# Supplementary Note: Changes to a Nanobody Facing a Helical Surface of a Dps-Family Protein

The target is a DNA-binding ferritin-like protein of the Dps family from Bacilli; the sequence shown may be one domain of it. The site poses a mixed chemical problem. Its helices present a greasy patch (L58, L63, L66, V80, F88, L92) bordered by many acids (D65, E68, E69, E73, E91, D97, D100) and a few bases (K57, R75, K101). A binder has to bury nonpolar side chains in the patch while answering the charges around it.

Target sequence: MENKRSLLDCMLGLEEKKVWKAMEARAKELPESYYEDYKALQKYLWISGTGEWEQSKLIFNGLLDLLEELAAEGRQLTDVTGPDVAAFCDELAENKDWRDKYRQKLNKSVKLEEI

The binder is a nanobody, numbered sequentially along the chain shown rather than by an antibody scheme.

Starting binder sequence: DVQLQASGGGSVQAGGSLRLSCVASQNISFGNTDGWYRQVPGSQRERVALILGTVSASAGSVEGRFTISRDNAKNSIYLQMNNLKPEDSAVYYCRAQWYSDYWGQGTQVTVSS

A model of the two together, with the target as the first chain:
Amino acid sequence: MENKRSLLDCMLGLEEKKVWKAMEARAKELPESYYEDYKALQKYLWISGTGEWEQSKLIFNGLLDLLEELAAEGRQLTDVTGPDVAAFCDELAENKDWRDKYRQKLNKSVKLEEI
Amino acid sequence: DVQLQASGGGSVQAGGSLRLSCVASQNISFGNTDGWYRQVPGSQRERVALILGTVSASAGSVEGRFTISRDNAKNSIYLQMNNLKPEDSAVYYCRAQWYSDYWGQGTQVTVSS
């Protein structure tokens, strides 16, 4: 029996929780071994600390995209990452694309005062 | 907003090759999930390749003939299409997942038998 309340519920607002549940529903449509890979990747990234919802959302959607293509081709995750899957995850977590949104917001606010 | 500009399409005979390019304007960083999609009139747009970090994959429908790559210095992604077939004829769109979804305007690829 799944618990309706989790630590995730305590950390995310209502809209973020809906997005996360949609990603889980998408993941459950993967063949079993790929779903298990997704859950392992998700757990590792959560524990190792991406720390930010926008980055986590981008990473998890990207992993789903990748696993769907691999499943369609019958390829294993390690065929593309190599044996050090954690190194692949660590590289993704170092990506700072999520900050570009906040950087642009700041720069836009300051530029509005130039005129 | 920032725009993606796709180019490199054209007409080619079956068996030929094309290289598509997609250049992101100013504040888009390629670097999460980026991809190439194609669409023929009356059908849904389908993903043909994606790149996530340093890892890439292509759709089974293209049977290993297409390769996506990313050059962050040029703020660009590419699709190398080899051994082209008439069924590859479509409009090809690039996609960048930044803080929103961004799509290129499309570039037509036409493969004649």

At the start, the binder's L52 and V55 (CDR2) cover the greasy patch, R47 (framework) pairs with D65, E68 and E69, and CDR1 and CDR3 reach the target's L58 and the residues from N95 to Q104. Structures and outcomes alike are computed by a prediction model; no binding has been measured.

## Step 1: Y99F

Binder Y99, in CDR3, lies against the target's K101. The change removes its hydroxyl and keeps the ring. By the model's reckoning, the Y99F variant is about as good a binder as the running best, which stays as it was. F99 shifts to the target's Y102, and binder W98 loses its packing on D100. Keeping an aromatic ring may be why little changes.

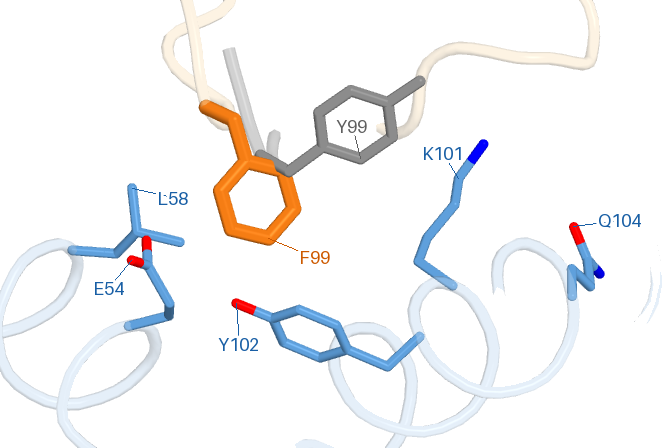
Close-up of Y99F, old side chain gray and new one orange, with target residues including L58, K101 and Y102 in blue. Only one of the repeated predictions is pictured each time, with dashes for its possible hydrogen bonds; the text counts only contacts that most of the models share.

## Step 2: S56E and A59G

Both changes are in CDR2. S56 lies loosely near the target's V80; A59 gives a backbone hydrogen bond to E69. The binder is altered by S56E and A59G together, and its predicted grip on the target is thereby greatly loosened. The running best is kept. The model settles on no reliable placement for this variant, so its contacts cannot be read. One possible reason is that E56 adds negative charge opposite an acidic surface, but the pair cannot be separated here.

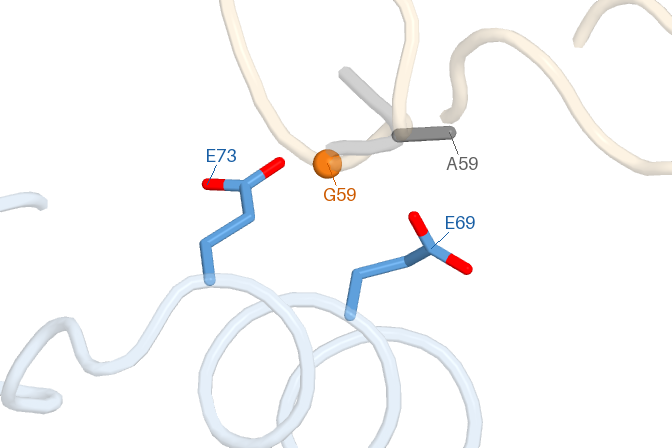
Close-up of A59G, the variant laid onto the earlier design's pose, with the target's E69 and E73.

## Step 3: L52I

L52, in CDR2, is buried against the target's G62, L63, L66, F88 and L92. Predicted binding to the target after L52I is unchanged, tentatively, and the running best stays. I52 keeps all of those contacts, while binder N32 trades a hydrogen bond to the backbone of L58 for one to N95. Isoleucine is as greasy as leucine and of similar size, which probably explains the tie.

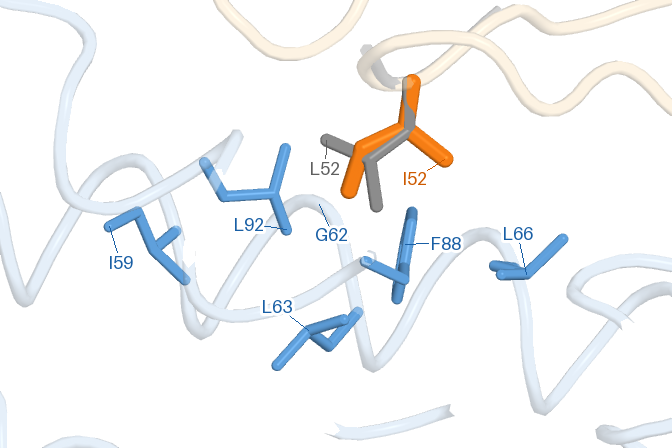
Close-up of L52I with target residues including L63, L66, F88 and L92.

## Step 4: V55Q

V55, in CDR2, packs against the target's L66, V80, T81 and F88. It seems that the V55Q variant is predicted to bind the target less strongly than the running best, which is retained. Q55 keeps V80 and F88 but loses L66 and T81, and binder W98 no longer packs on D100. A polar amide is likely a poor match for this greasy pocket.

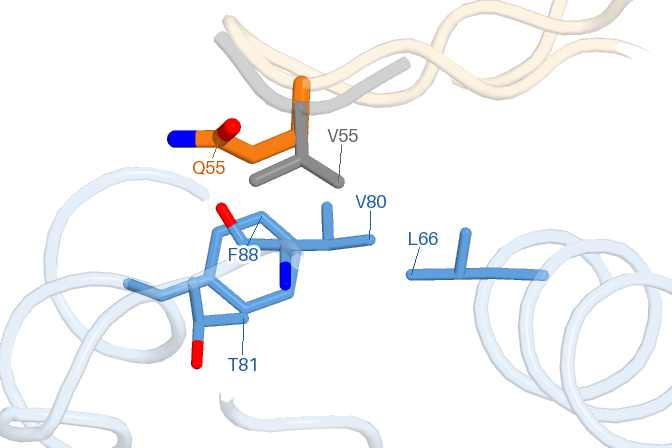
Close-up of V55Q with the target's L66, V80, T81 and F88.

## Step 5: G31S and S58Y

G31, in CDR1, makes a backbone hydrogen bond to the target's N95. S58, in CDR2, sits at the edge near E69 and E73. By the model's reckoning, the variant with G31S and S58Y is a stronger binder than the running best, and it is carried forward. S31 keeps the bond to N95 and adds packing on D97; Y58 still only skirts E69 and E73. Nearby, binder A57 now packs on E69, E63 forms a salt bridge with R75, and Y99 reaches E54. These added contacts plausibly contribute, but the two changes cannot be credited separately.

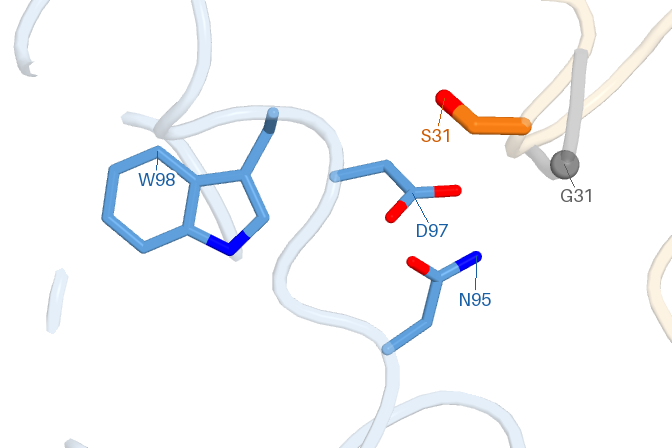
Close-up of G31S with the target's N95, D97 and W98.

## Step 6: I28L, D34V and Y99G

I28 and D34, in CDR1, have no steady contact with the target; Y99, in CDR3, packs on E54 and K101. The binder is altered by all three changes, and its predicted grip on the target is thereby tightened. This variant becomes the running best. L28 and V34 still make no steady contact, and G99 lies loosely near K57, L58 and N61. S31 now hydrogen-bonds to Q55 and the backbone of L92, giving up its bond to N95, while N32 loses its contacts with L58. Removing the negative charge of D34 may suit the acidic surface, though no single change can be credited.

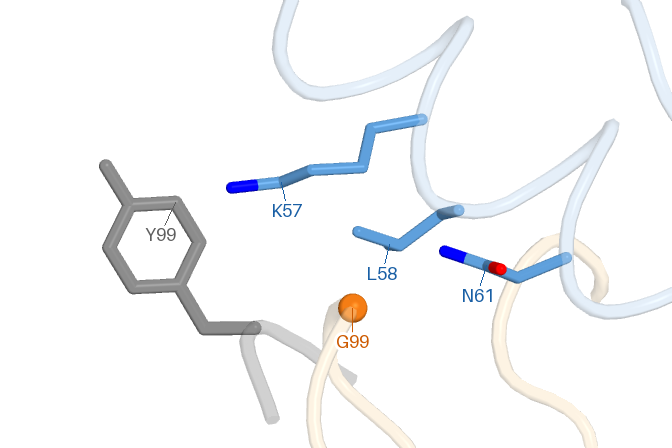
Close-up of Y99G, the old binder laid onto the new pose, with the target's K57, L58 and N61.

## Step 7: L50F and G99E

L50, in CDR2, packs on the target's D65 and L66; G99, in CDR3, lies near K57, L58 and N61. Predicted binding to the target after L50F and G99E is greatly reduced, tentatively, and the running best stays. F50 keeps both contacts, while E99 is near L58 alone. S31 loses its hydrogen bonds to Q55 and L92, and E63 its salt bridge with R75. Those losses fit the decline, but do not show which change causes it.

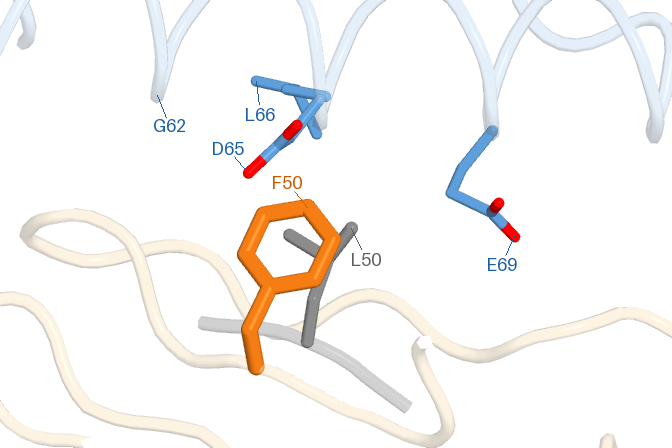
Close-up of L50F with the target's G62, D65, L66 and E69.

## Step 8: T33V, L50F and Y58F

T33, in CDR1, packs on the target's G62; in CDR2, L50 packs on D65 and L66, and Y58 lies near E69 and E73. It seems that this triple variant is predicted to bind the target less strongly than the running best, which is kept. V33 is only loosely near G62 and D65, F50 adds E69, and F58 stays where Y58 was. S31 loses its bond to Q55. Two hydroxyls disappear beside acidic residues, a possible cost, though the changes are not separable.

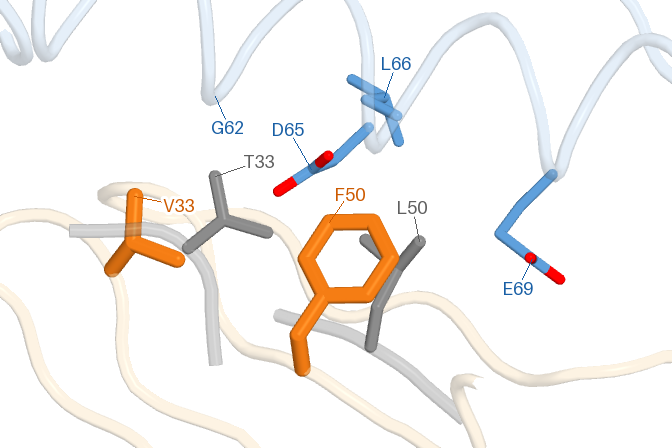
Close-up of L50F and T33V with the target's G62, D65, L66 and E69.

## Step 9: S31K and G99Y

S31, in CDR1, packs on the target's L58 and hydrogen-bonds to Q55 and the backbone of L92. G99, in CDR3, is near K57, L58 and N61. By the model's reckoning, the variant with S31K and G99Y is about as good a binder as the running best, which stays. K31 packs on Q55, L58 and I59 and hydrogen-bonds to the backbones of L92 and E94; Y99 packs on E54. Lysine's long chain can both pack and bond, which may preserve the balance.

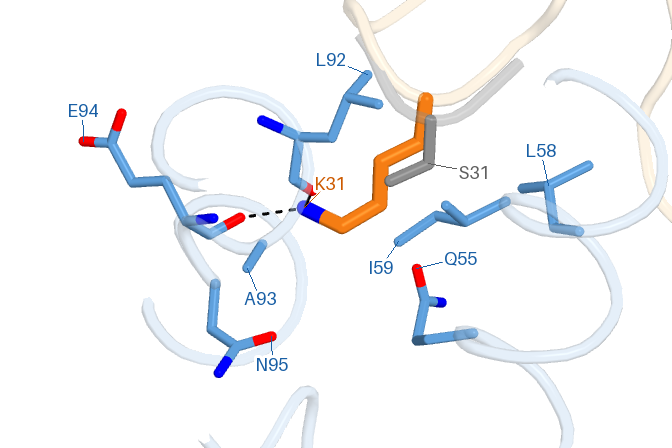
Close-up of S31K with target residues including Q55, L58, I59 and E94.

## Step 10: S31K and S56Q

S31 has the same contacts as before the previous step, and S56, in CDR2, sits loosely by the target's V80. The binder is altered by S31K and S56Q, and its predicted grip on the target is thereby kept about as it was. The running best is unchanged. K31 packs on Q55, L58, I59 and A93 and hydrogen-bonds to the backbone of E94, while Q56 remains loosely by V80. Q56 is polar but uncharged, which may be why it does no evident harm.

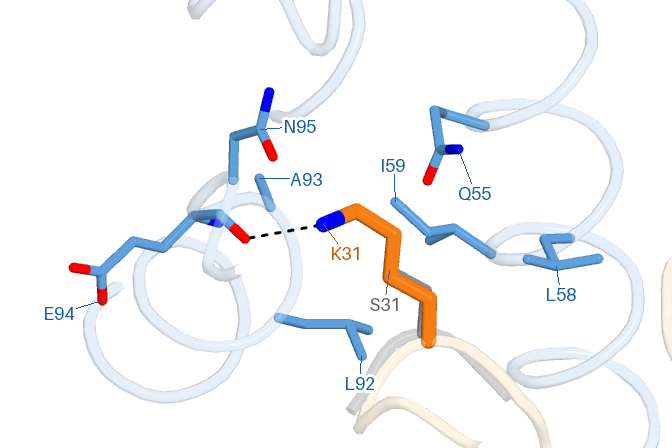
Close-up of S31K with target residues including Q55, L58, A93 and E94.

## Step 11: N32G

N32, in CDR1, now only grazes the target's L58. Predicted binding to the target after N32G is improved, tentatively, and this variant becomes the running best. G32 still grazes L58, but its neighbors gain: S29 hydrogen-bonds to D97, and F30 packs on L92 and N95. S31 loses its bond to Q55. Glycine's flexibility may let the loop settle more favorably.

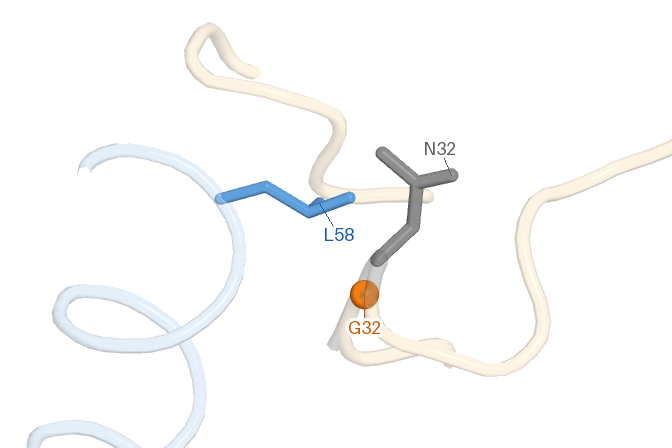
Close-up of N32G with the target's L58.

## Step 12: S56N and G99A

S56, in CDR2, lies loosely by the target's V80, and G99, in CDR3, near K57, L58 and N61. It seems that the variant with S56N and G99A is predicted to bind the target less strongly than the running best, which is retained. N56 stays by V80; A99 sits near K57 and K101. Binder Q97 and W98 lose hydrogen bonds to the backbones of the target's L58 and W98. This may account for the decline, but neither change can be singled out.

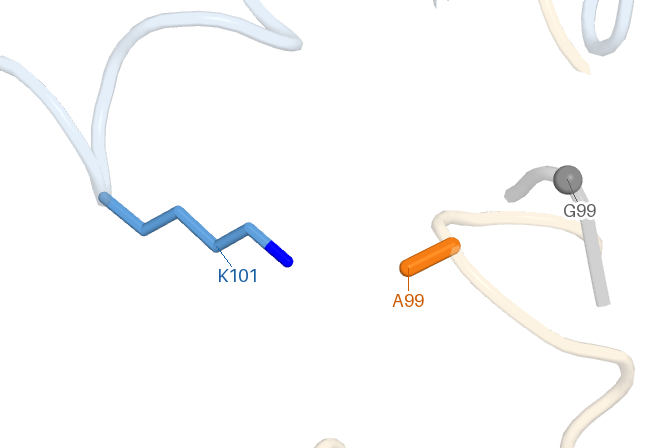
Close-up of G99A, the old binder laid onto the new pose, with the target's K101.

## Step 13: S29K, F30K and Y58K

In CDR1, S29 hydrogen-bonds to the target's D97, and F30 packs on E91, L92 and N95. In CDR2, Y58 lies near E69 and E73. By the model's reckoning, the variant with these three lysines is a weaker binder than the running best, which stays. K30 gains a salt bridge with D97, but K29 comes close to the like-charged K96, K58 stays only near E69 and E73, and S31 loses its contacts with L58 and L92. One salt bridge may not repay the lost aromatic packing, though the changes came together.

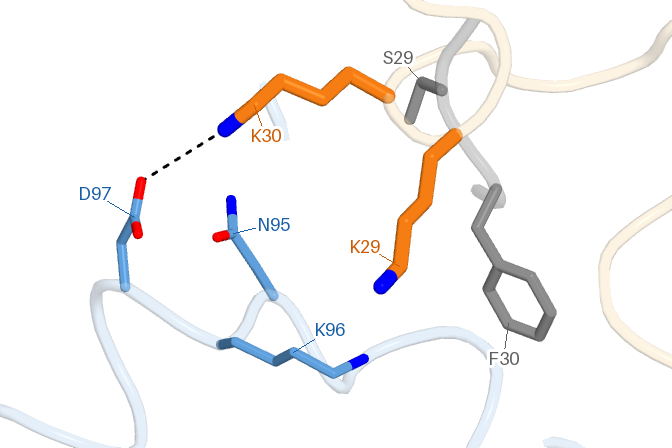
Close-up of F30K and S29K, the old binder laid onto the new pose, with the target's N95, K96 and D97.

## Step 14: L50M

L50, in CDR2, packs on the target's D65 and L66. The binder is altered by L50M, and its predicted grip on the target is thereby kept about as it was. The running best stays. M50 keeps both contacts, and R47 gains packing and a salt bridge with D65. Methionine is also nonpolar and similar in size, which likely explains the tie.

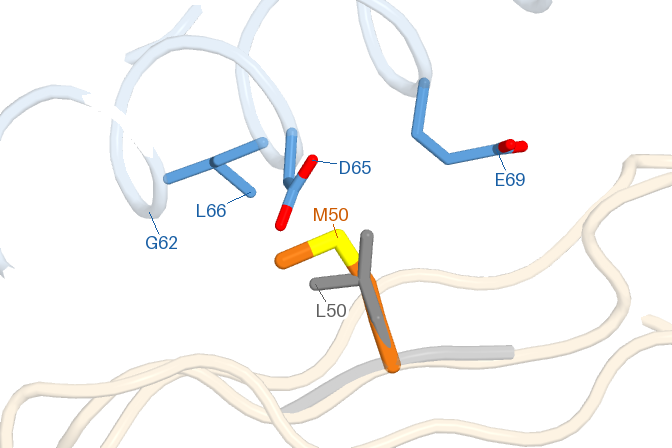
Close-up of L50M with the target's G62, D65, L66 and E69.

## Step 15: A59G

A59, in CDR2, gives a backbone hydrogen bond to the target's E69. Predicted binding to the target after A59G is unchanged, tentatively, and the running best is kept. G59 makes the same bond, and binder W98 gains packing on D100. A bond from the backbone needs no side chain, a likely reason for the tie. This casts more suspicion on S56E in step 2, although the background there was different.

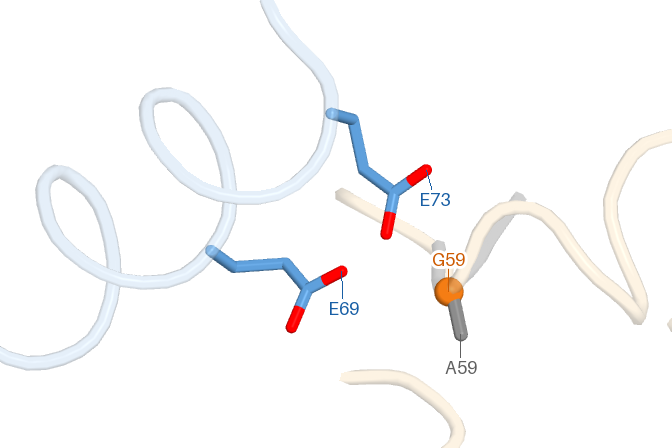
Close-up of A59G with the target's E69 and E73.

## Step 16: L28R

L28, in CDR1, lies loosely near the target's D97. It seems that the L28R variant is predicted to bind the target far less strongly than the running best, which stays. R28 finds no steady partner. R47 gains a salt bridge with D65, but F30 loses its packing on E91, L92 and N95. A large charged side chain probably disturbs a loop position that suits a greasy one.

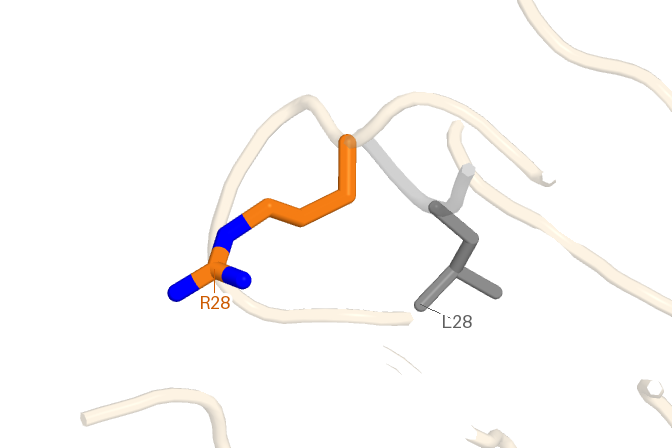
Close-up of L28R, the old binder laid onto the new pose, with no target residue close enough to be drawn.

## Step 17: L52P

L52, in CDR2, is buried against the target's G62, L63, L66, F88 and L92. By the model's reckoning, the L52P variant is a far weaker binder than the running best, which is retained. P52 keeps only G62 and L66, and F30 again loses E91, L92 and N95. Proline is smaller and more rigid, so it probably fills the greasy patch poorly.

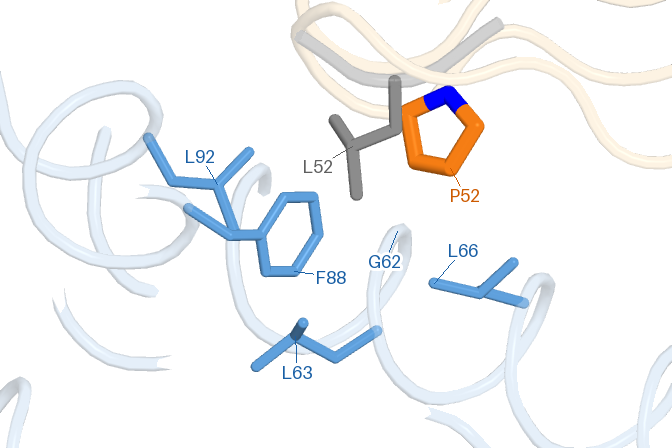
Close-up of L52P with the target's G62, L63, L66, F88 and L92.

## Step 18: T54S

T54, in CDR2, lies loosely near the target's F88 and E91. The binder is altered by T54S, and its predicted grip on the target is thereby kept about as it was. The running best stays. S54 forms a hydrogen bond to E91. Serine retains the hydroxyl and loses only a methyl group, which may be why the change is neutral.

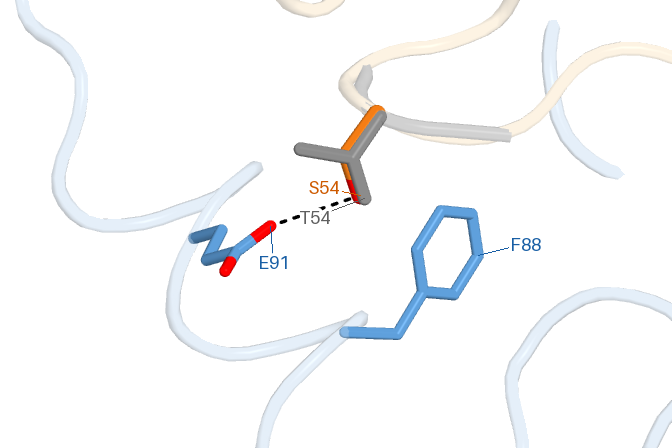
Close-up of T54S with the target's F88 and E91.

## The best design

The overall best is the variant from step 11, which carries G31S, S58Y, I28L, D34V, Y99G and N32G. It is predicted to bind far more strongly than the starting design.

Final binder sequence: DVQLQASGGGSVQAGGSLRLSCVASQNLSFSGTVGWYRQVPGSQRERVALILGTVSAYAGSVEGRFTISRDNAKNSIYLQMNNLKPEDSAVYYCRAQWGSDYWGQGTQVTVSS

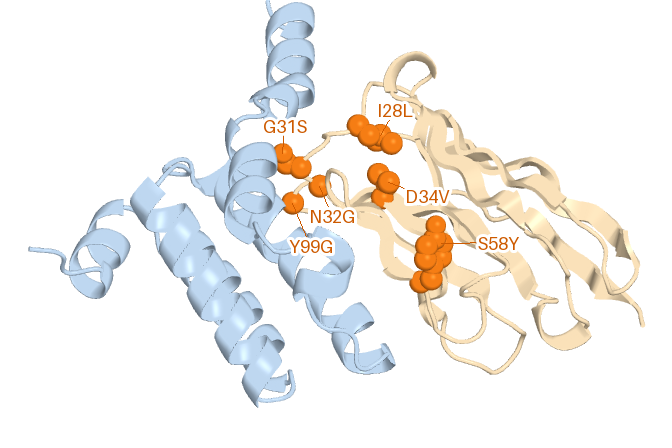
The whole final complex, target pale blue and binder pale orange, with the side chains that differ from the start as orange spheres.

## What this target wants from a binder

The predictions favor a greasy CDR2 core. Position 52 needs a branched, nonpolar side chain: leucine and isoleucine serve, proline does not. Position 55 favors valine over polar glutamine. Position 50 accepts leucine or methionine; phenylalanine appears only in weaker combinations, so its own effect is unknown.

Around that core, the acids call for positive charge and hydrogen bonds. R47 answers E68 and E69 and was never varied. Position 59 works through its backbone, so alanine and glycine both serve, and position 54 accepts threonine or serine.

In CDR1, the predictions favor glycine over asparagine at 32 and a greasy residue, not arginine, at 28. F30 packs on E91, L92 and N95 and seems worth keeping, though its replacement was tested only alongside others. Position 31 tolerates serine or lysine in the pairs tried.

Added negative charge is best avoided: glutamate at 56 or 99 appears only in much weaker pairs, which is suggestive rather than proven. Added positive charge is no cure-all either, since it helps only where an acid is within reach and no greasy contact is lost.